The starting design was a 92-residue minibinder that rested its second and third helices, plus nearby loops, against a MoaF-like domain-containing protein from Pseudomonadota.

Target: MENQSPDTKPLFAGRSFRVDYEGLSAHNCYAEDGATIRYEIVSGPYAGASGEARCLWQQVGDGVYAISWQEADGATVVHLDDFVRGRSRAFFTAADLSFYRMVGALTALPE

Starting binder: ETFSVEVDGDLPVEVTRRQLDRAVRIVARRLGLPPLPRVEVDRNSRRRSVLKNFFRLLRMHRVLKEAGFSELEAIALTKLVYIAYARAARRR

Binder Phe54, Leu57, His61, Ile75, Thr78 and Lys79 gathered around Tyr46 in a target loop, while binder Phe55 and Arg62 reached the target's strands. All structures and binding effects here were computed, and none was tested experimentally. Each round made substitutions in the template, the best binder up to that point.

## Round 1: p.Phe55Trp + p.Arg62Pro

In helix 2, Phe55 lay against target Glu71, Val77 and Phe92, and Arg62 hydrogen-bonded to target Tyr100. The model suggested that this pair greatly loosened binding. No reliable pose emerged. Proline may have disrupted the helix, though its effect was not isolated.

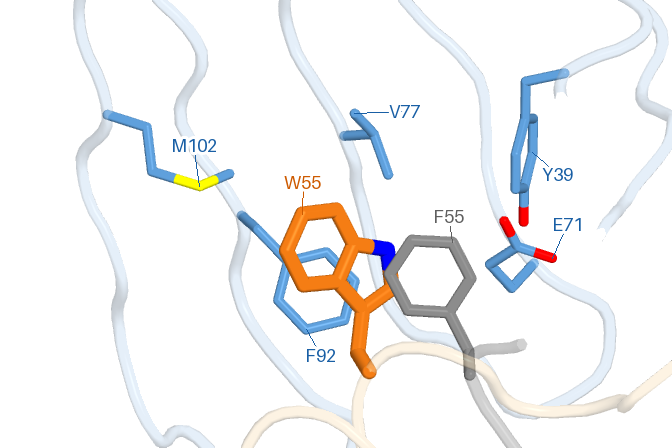
p.Phe55Trp near target Glu71, Val77 and Phe92, with the old side chain gray, the new one orange and target residues blue. Here and below, any dashes link polar atoms that lie close in one sampled model; the discussion ignores those that don't recur across predictions.

## Round 2: p.Ile75Glu

Ile75 in helix 3 touched target Pro45 and Tyr46. With glutamate, the modeled complex appeared less stable than the template's. Its geometry was uncertain, but a charge plausibly suited those rings less than a hydrocarbon did.

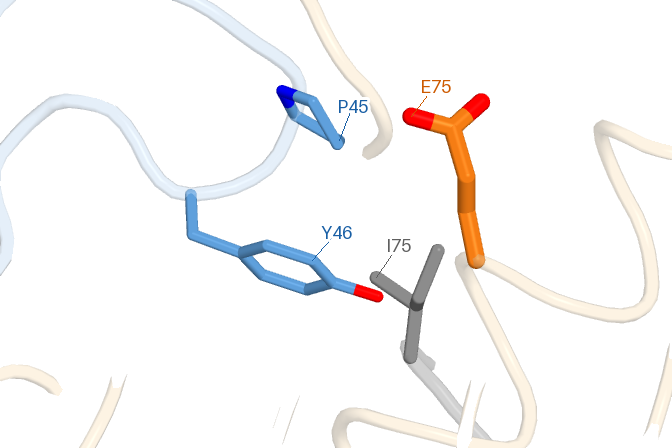
p.Ile75Glu beside target Pro45 and Tyr46.

## Round 3: p.Leu58Val + p.Arg62Ser

Leu58 in helix 2 had no persistent target contact, while Arg62 bonded to target Tyr100. Modeling suggested that the binder roughly retained its affinity, and the template stayed. Val58 made no steady contact and Ser62 only grazed Tyr100, so arginine probably offered little net benefit.

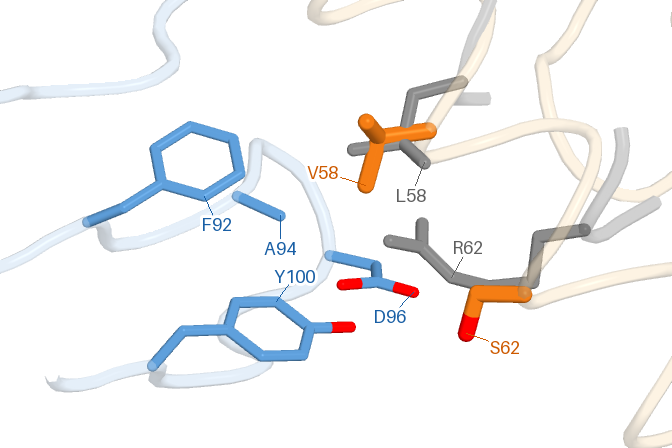
p.Leu58Val + p.Arg62Ser near target Phe92 and Tyr100.

## Round 4: p.Arg62Glu

This substitution reversed the charge facing target Tyr100. The model suggested much tighter binding, and the variant became the template. Glu62 both hydrogen-bonded to Tyr100 and lay against it. Binder Arg56 gained a salt bridge to target Asp73, and binder Arg59 gained packing and a hydrogen bond with target Ser98. Relieving repulsion along the arginine-rich helix may have let these neighbors settle.

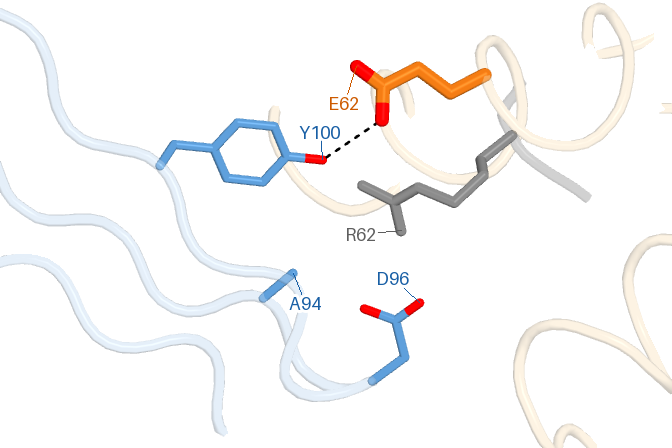
p.Arg62Glu near target Ala94, Asp96 and Tyr100.

## Round 5: p.Asp8Asn + p.Asn53Tyr + p.Phe55Tyr + p.Ala74Trp

In the binder's loops, Asp8 touched target Pro45, and Asn53 touched target Glu71 and hydrogen-bonded to Asp73. Binder Phe55 met target Phe92, and Ala74 in helix 3 grazed target Tyr46. With these substitutions, the predicted complex appeared far less stable. It had no dependable pose; three larger side chains may have crowded the interface.

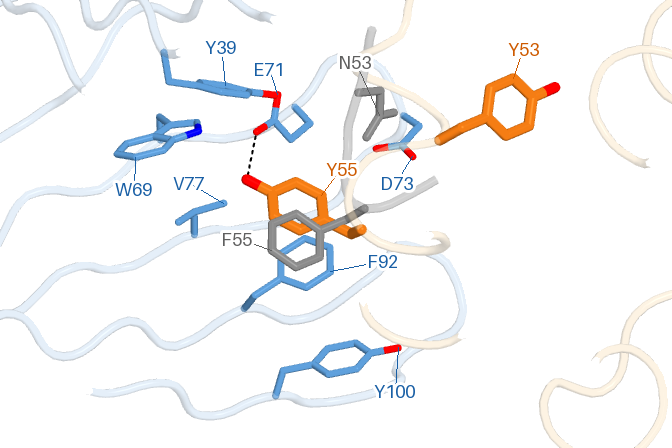
p.Asn53Tyr + p.Phe55Tyr near target Glu71, Asp73 and Phe92.

## Round 6: p.Leu31Gly + p.Leu51Val + p.Asn53Arg + p.Leu58Met

Leu31 in helix 1 touched target Asp96, and loop residue Leu51 brushed target Ala49 and Ser50. Asn53 engaged target Glu71 and Asp73, and Leu58 now met target Tyr100. Modeling suggested a large loss of affinity. The binder could not be placed reliably. A helix weakened by glycine and the loss of asparagine's hydrogen bond were both possible causes.

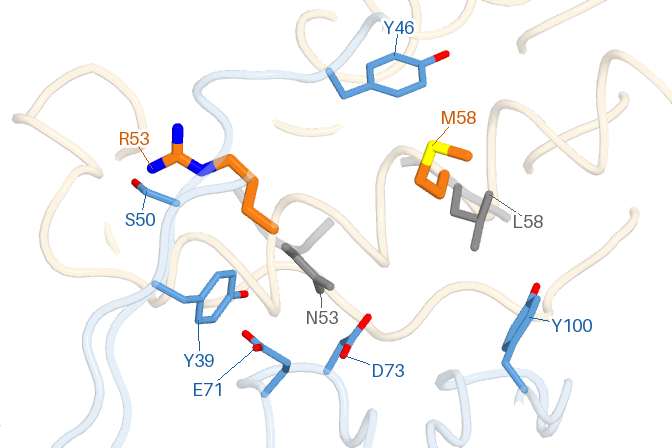
p.Asn53Arg + p.Leu58Met laid onto the earlier design's pose, near target Glu71, Asp73 and Tyr100.

## Round 7: p.Phe54Leu

Phe54 in helix 2 sat among target Leu24, Ile41 and Tyr46. The model suggested that leucine greatly loosened binding. Leu54 kept the aliphatic partners but missed Tyr46, and binder Arg59 stopped packing against target Tyr100. The aromatic ring was probably needed to span this hydrophobic patch.

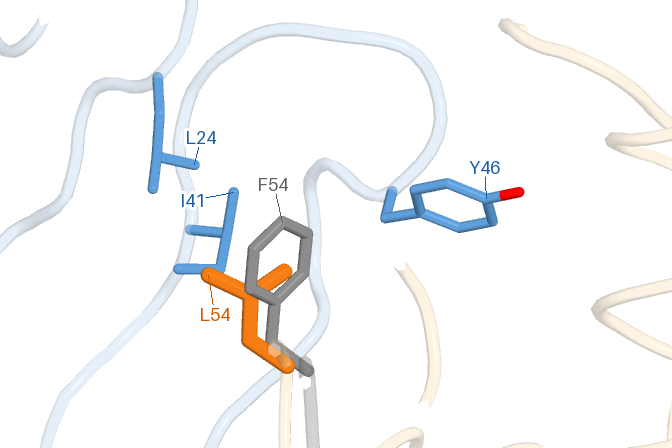
p.Phe54Leu among target Leu24, Ile41 and Tyr46.

## Round 8: p.Phe55Trp

Phe55 rested on target Phe92. With tryptophan alone, the modeled complex appeared less stable. Trp55 reached target Glu71, Val77 and Met102 as well as Phe92, so wider contact did not mean a better fit. The larger ring may have been awkward to accommodate.

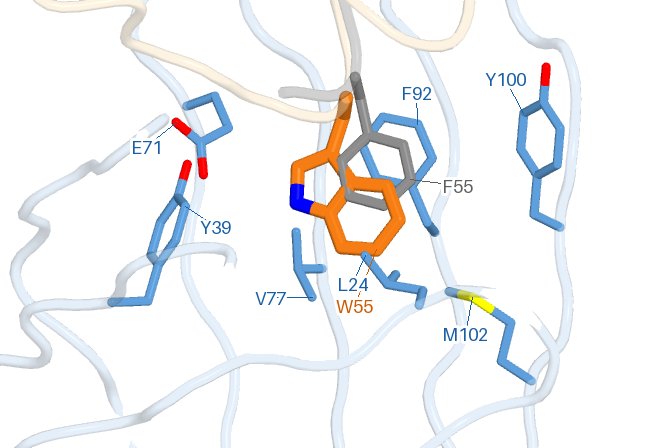
p.Phe55Trp near target Glu71, Val77, Phe92 and Met102.

## Round 9: p.Thr78Met

Thr78 in helix 3 flanked target Tyr46. Modeling suggested that the binder lost much of its affinity. No trustworthy pose remained, perhaps because methionine was too long for the space beside the ring.

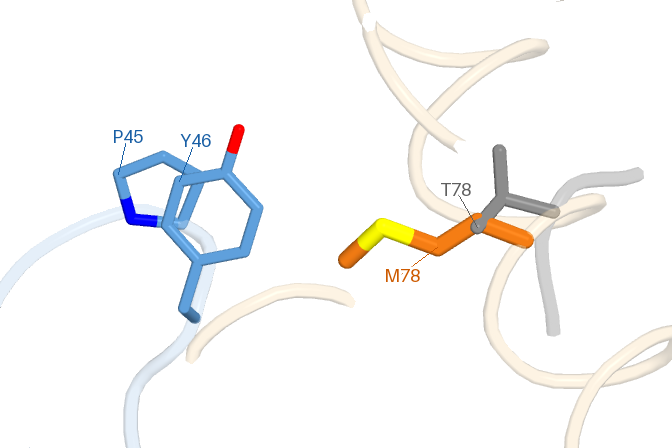
p.Thr78Met beside target Pro45 and Tyr46.

## Round 10: p.Leu51Val + p.Arg56Asn + p.Leu57Gln + p.Leu58Tyr

Leu51 skimmed target Ala49 and Ser50, and Arg56 paired with target Asp73. Binder Leu57 and Leu58 met target Tyr46 and Tyr100, respectively. Together, the substitutions were predicted to loosen binding greatly. The pose was unresolved, and the cost of removing a salt bridge could not be separated from altered packing.

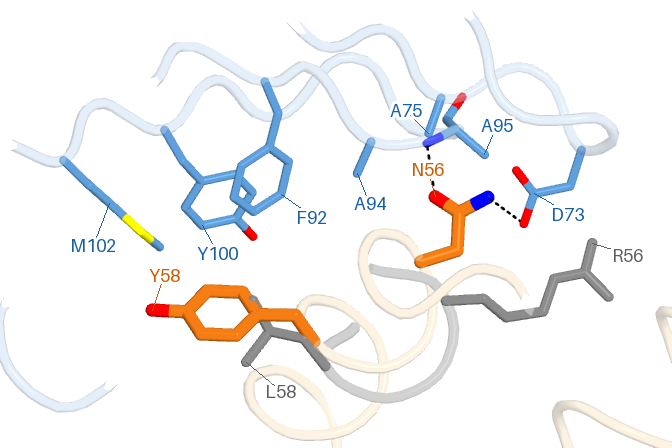
p.Arg56Asn + p.Leu58Tyr near target Asp73, Phe92 and Tyr100.

## Round 11: p.Leu57Tyr

Leu57 in helix 2 leaned on target Tyr46. Carrying tyrosine, the modeled complex appeared far less stable. Tyr57 still touched Tyr46, and binder Phe54 gained contact with target Ala49, so the contacts did not explain the loss.

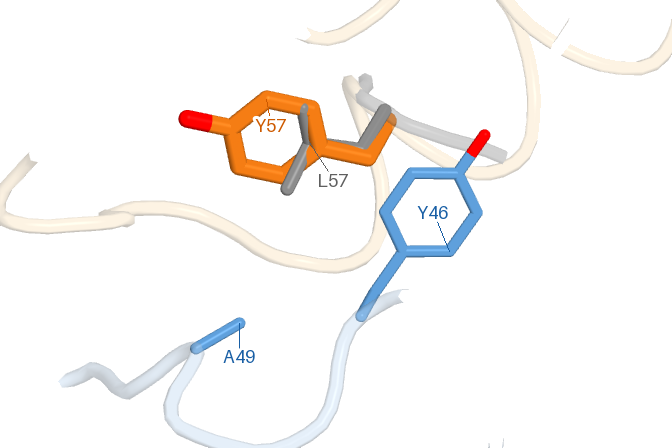
p.Leu57Tyr beside target Tyr46 and Ala49.

## Round 12: p.Glu62Leu

Glu62 gave target Tyr100 packing and a hydrogen bond. Modeling suggested that the binder lost affinity with leucine. Leu62 touched target Phe92 and Tyr100 without that bond. Binder Arg56 lost its salt bridge, and binder Arg59 its packing against target Ala94 and Asp96. Gains elsewhere, including a salt bridge from binder Arg30 to target Asp96, apparently did not compensate.

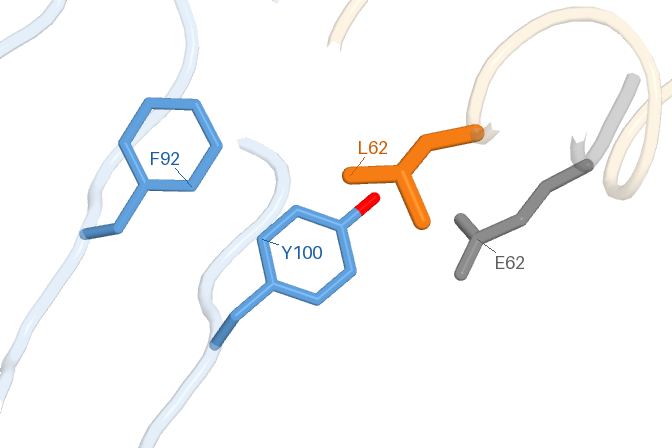
p.Glu62Leu beside target Phe92 and Tyr100.

## Round 13: p.Leu51Tyr + p.Ile83Leu

Leu51 only brushed target Ala49 and Ser50, and Ile83 in helix 3 had no lasting target contact. The model suggested tighter binding, and both substitutions entered the template. Tyr51 lay against Ala49 and formed a backbone-to-backbone hydrogen bond with Ser50, while Leu83 stayed off the interface. Better seating of the loop seemed likely, although neither change was tested alone.

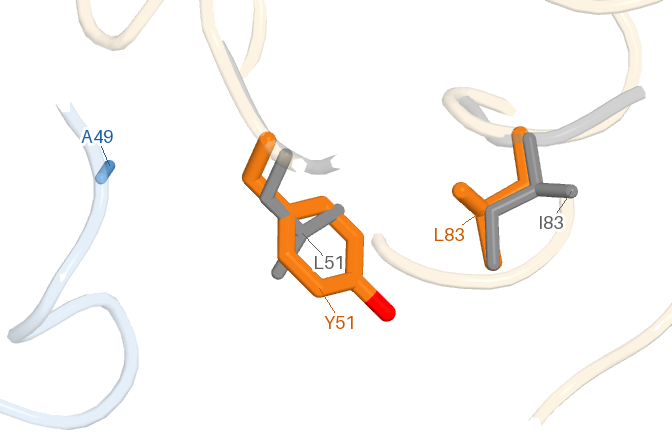
p.Leu51Tyr + p.Ile83Leu with target Ala49.

## Round 14: p.Phe3Leu + p.Gly9Pro + p.Arg43Val + p.Arg87Glu

These positions lay in strand 1, a loop, strand 2 and helix 3, respectively, and none steadily touched the target. With all four changed, the modeled complex appeared more stable, and the variant became the template. The new residues made no steady contacts either, so any explanation, such as proline stiffening the loop or valine favoring the strand, remained conjecture.

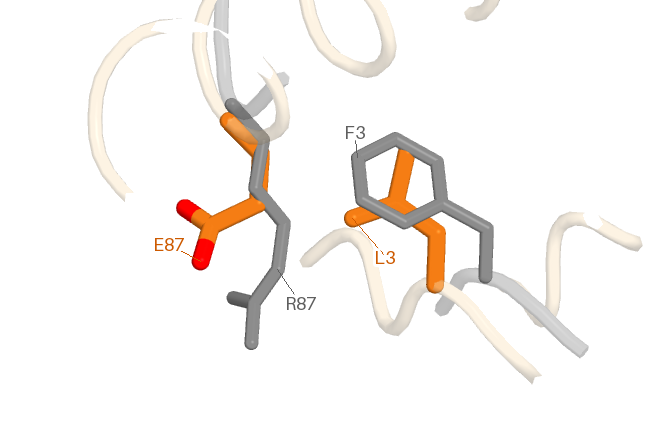
p.Phe3Leu + p.Arg87Glu, with no target residue near enough to draw.

## Round 15: p.Glu62Met

Glu62 still hydrogen-bonded to target Tyr100 and rested against it. Modeling suggested that methionine cost affinity. Met62 kept only the packing, and binder Asn53 lost contact with target Glu71. As with leucine, a nonpolar side chain seemed unable to replace the carboxylate.

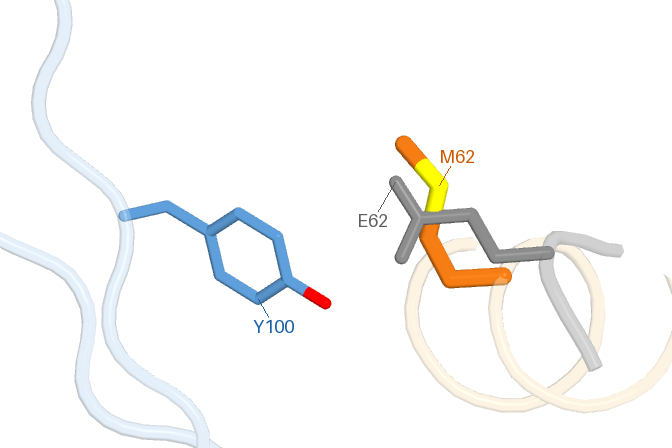
p.Glu62Met beside target Tyr100.

## Round 16: p.His61Tyr

His61 in helix 2 lay against target Tyr46 and hydrogen-bonded to it. The model suggested that tyrosine loosened binding sharply. Tyr61 kept the packing but lost the bond, while binder Phe54 picked up target Ala49. The longer side chain probably put its polar group in the wrong place.

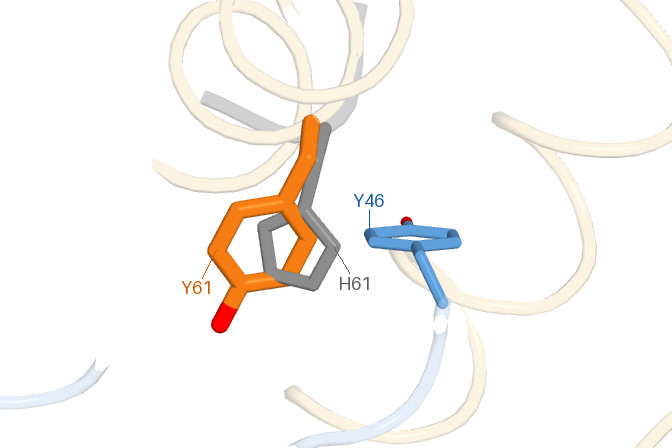
p.His61Tyr beside target Tyr46.

## Round 17: p.Tyr51Leu + p.Asn53Gly + p.Phe55Trp + p.Arg56Gln

Tyr51 engaged target Ala49 and Ser50, and Asn53 held target Ser50, Glu71 and Asp73. Phe55 met target Tyr39, Glu71, Val77 and Phe92, while Arg56 now only grazed target Asp73. The variant's predicted complex appeared far less stable. Leu51 and Gln56 preserved their predecessors' contacts, but Gly53 kept only the backbone bond to Ser50. Trp55 traded target Tyr39 for Leu24 and Met102. Tryptophan had been unfavorable alone, and removing asparagine's side chain may have added to the cost.

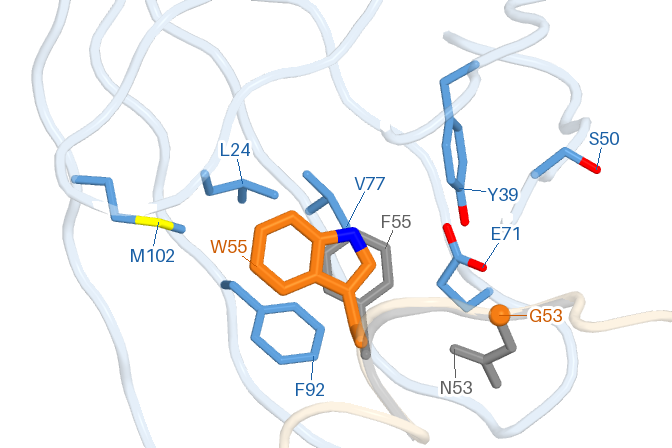
p.Asn53Gly + p.Phe55Trp near target Ser50, Glu71 and Phe92.

## Round 18: p.Asn44Asp + p.Asn53Ala + p.Phe55Pro + p.His61Phe

Loop residue Asn44 had no steady target contact. Asn53 bonded to target Ser50 and Asp73, Phe55 covered the patch around target Phe92, and His61 bonded to target Tyr46. Modeling suggested a large drop in affinity. No convincing pose was found; lost hydrogen-bonding groups and a proline replacing an interface ring could all have contributed.

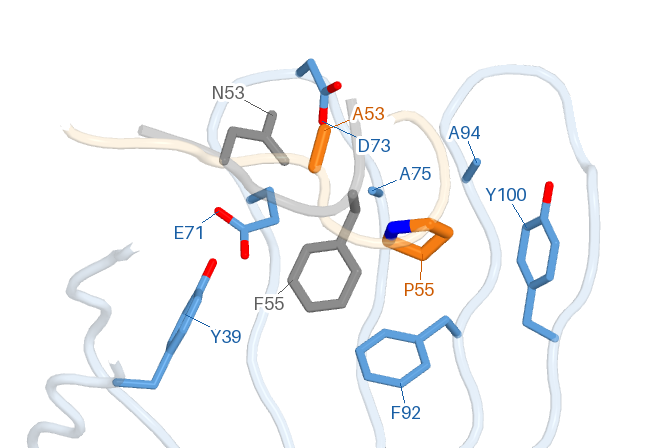
p.Asn53Ala + p.Phe55Pro near target Glu71, Asp73 and Phe92.

## Round 19: p.Leu31Ile + p.Arg56Gly

Leu31 rested against target Asp96, and Arg56 lightly touched target Asp73. The model suggested looser binding. Ile31 scarcely reached Asp96, and Gly56 made no steady contact. Binder Asn53 lost target Glu71, and binder Arg59 lost target Ala94 and its hydrogen bond to Tyr100. Glycine and branched isoleucine both suit helices less than the residues they replaced, which may have unsettled these neighbors.

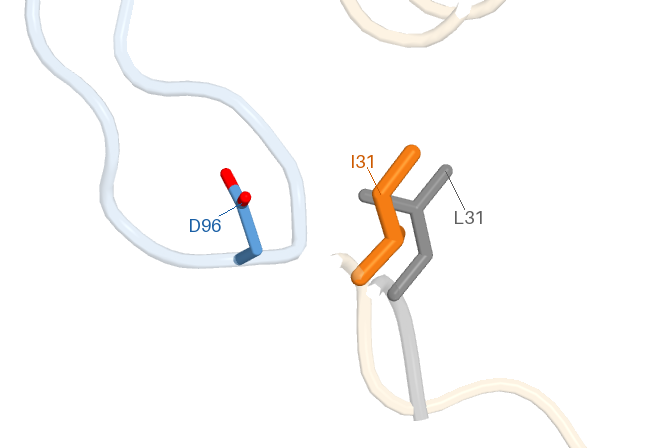
p.Leu31Ile beside target Asp96.

## What the predictions favored

The best design came from round 14 and was predicted to bind far better than the start, with a confidently modeled interface. It carried p.Phe3Leu + p.Gly9Pro + p.Arg43Val + p.Leu51Tyr + p.Arg62Glu + p.Ile83Leu + p.Arg87Glu.

Final binder: ETLSVEVDPDLPVEVTRRQLDRAVRIVARRLGLPPLPRVEVDVNSRRRSVYKNFFRLLRMHEVLKEAGFSELEAIALTKLVYLAYAEAARRR

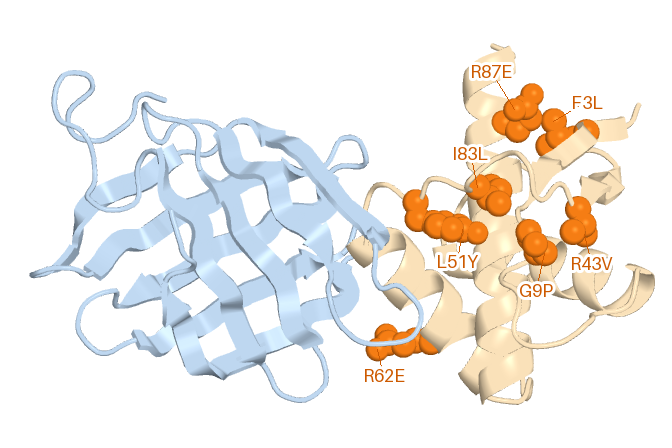
The final complex, with the target pale blue, the binder pale orange and side chains that differ from the start as orange spheres.

The predictions favored a close fit around target Pro45 and Tyr46, supplied by the binder's aromatic Phe54, aliphatic Leu57 and Ile75, compact Thr78, and hydrogen-bonding His61 and Lys79. Over target Val77 and Phe92, binder position 55 did better with phenylalanine than tryptophan.

Facing target Tyr100, glutamate at binder position 62 gave the clearest predicted gain, with binder Arg59 bonding to target Asp96, Ser98 and Tyr100 in the final model. The favored binder loop had Tyr51 and Asn53 bonded to the backbone of target Ser50, with Asn53 also reaching target Asp73.

The models argued against extra bulk at binder positions 55, 57, 61 and 78, leucine at 54, a negative charge at 75, and arginine or nonpolar residues at 62. Glycine or proline in the helices also looked risky, although these were only tried alongside other substitutions.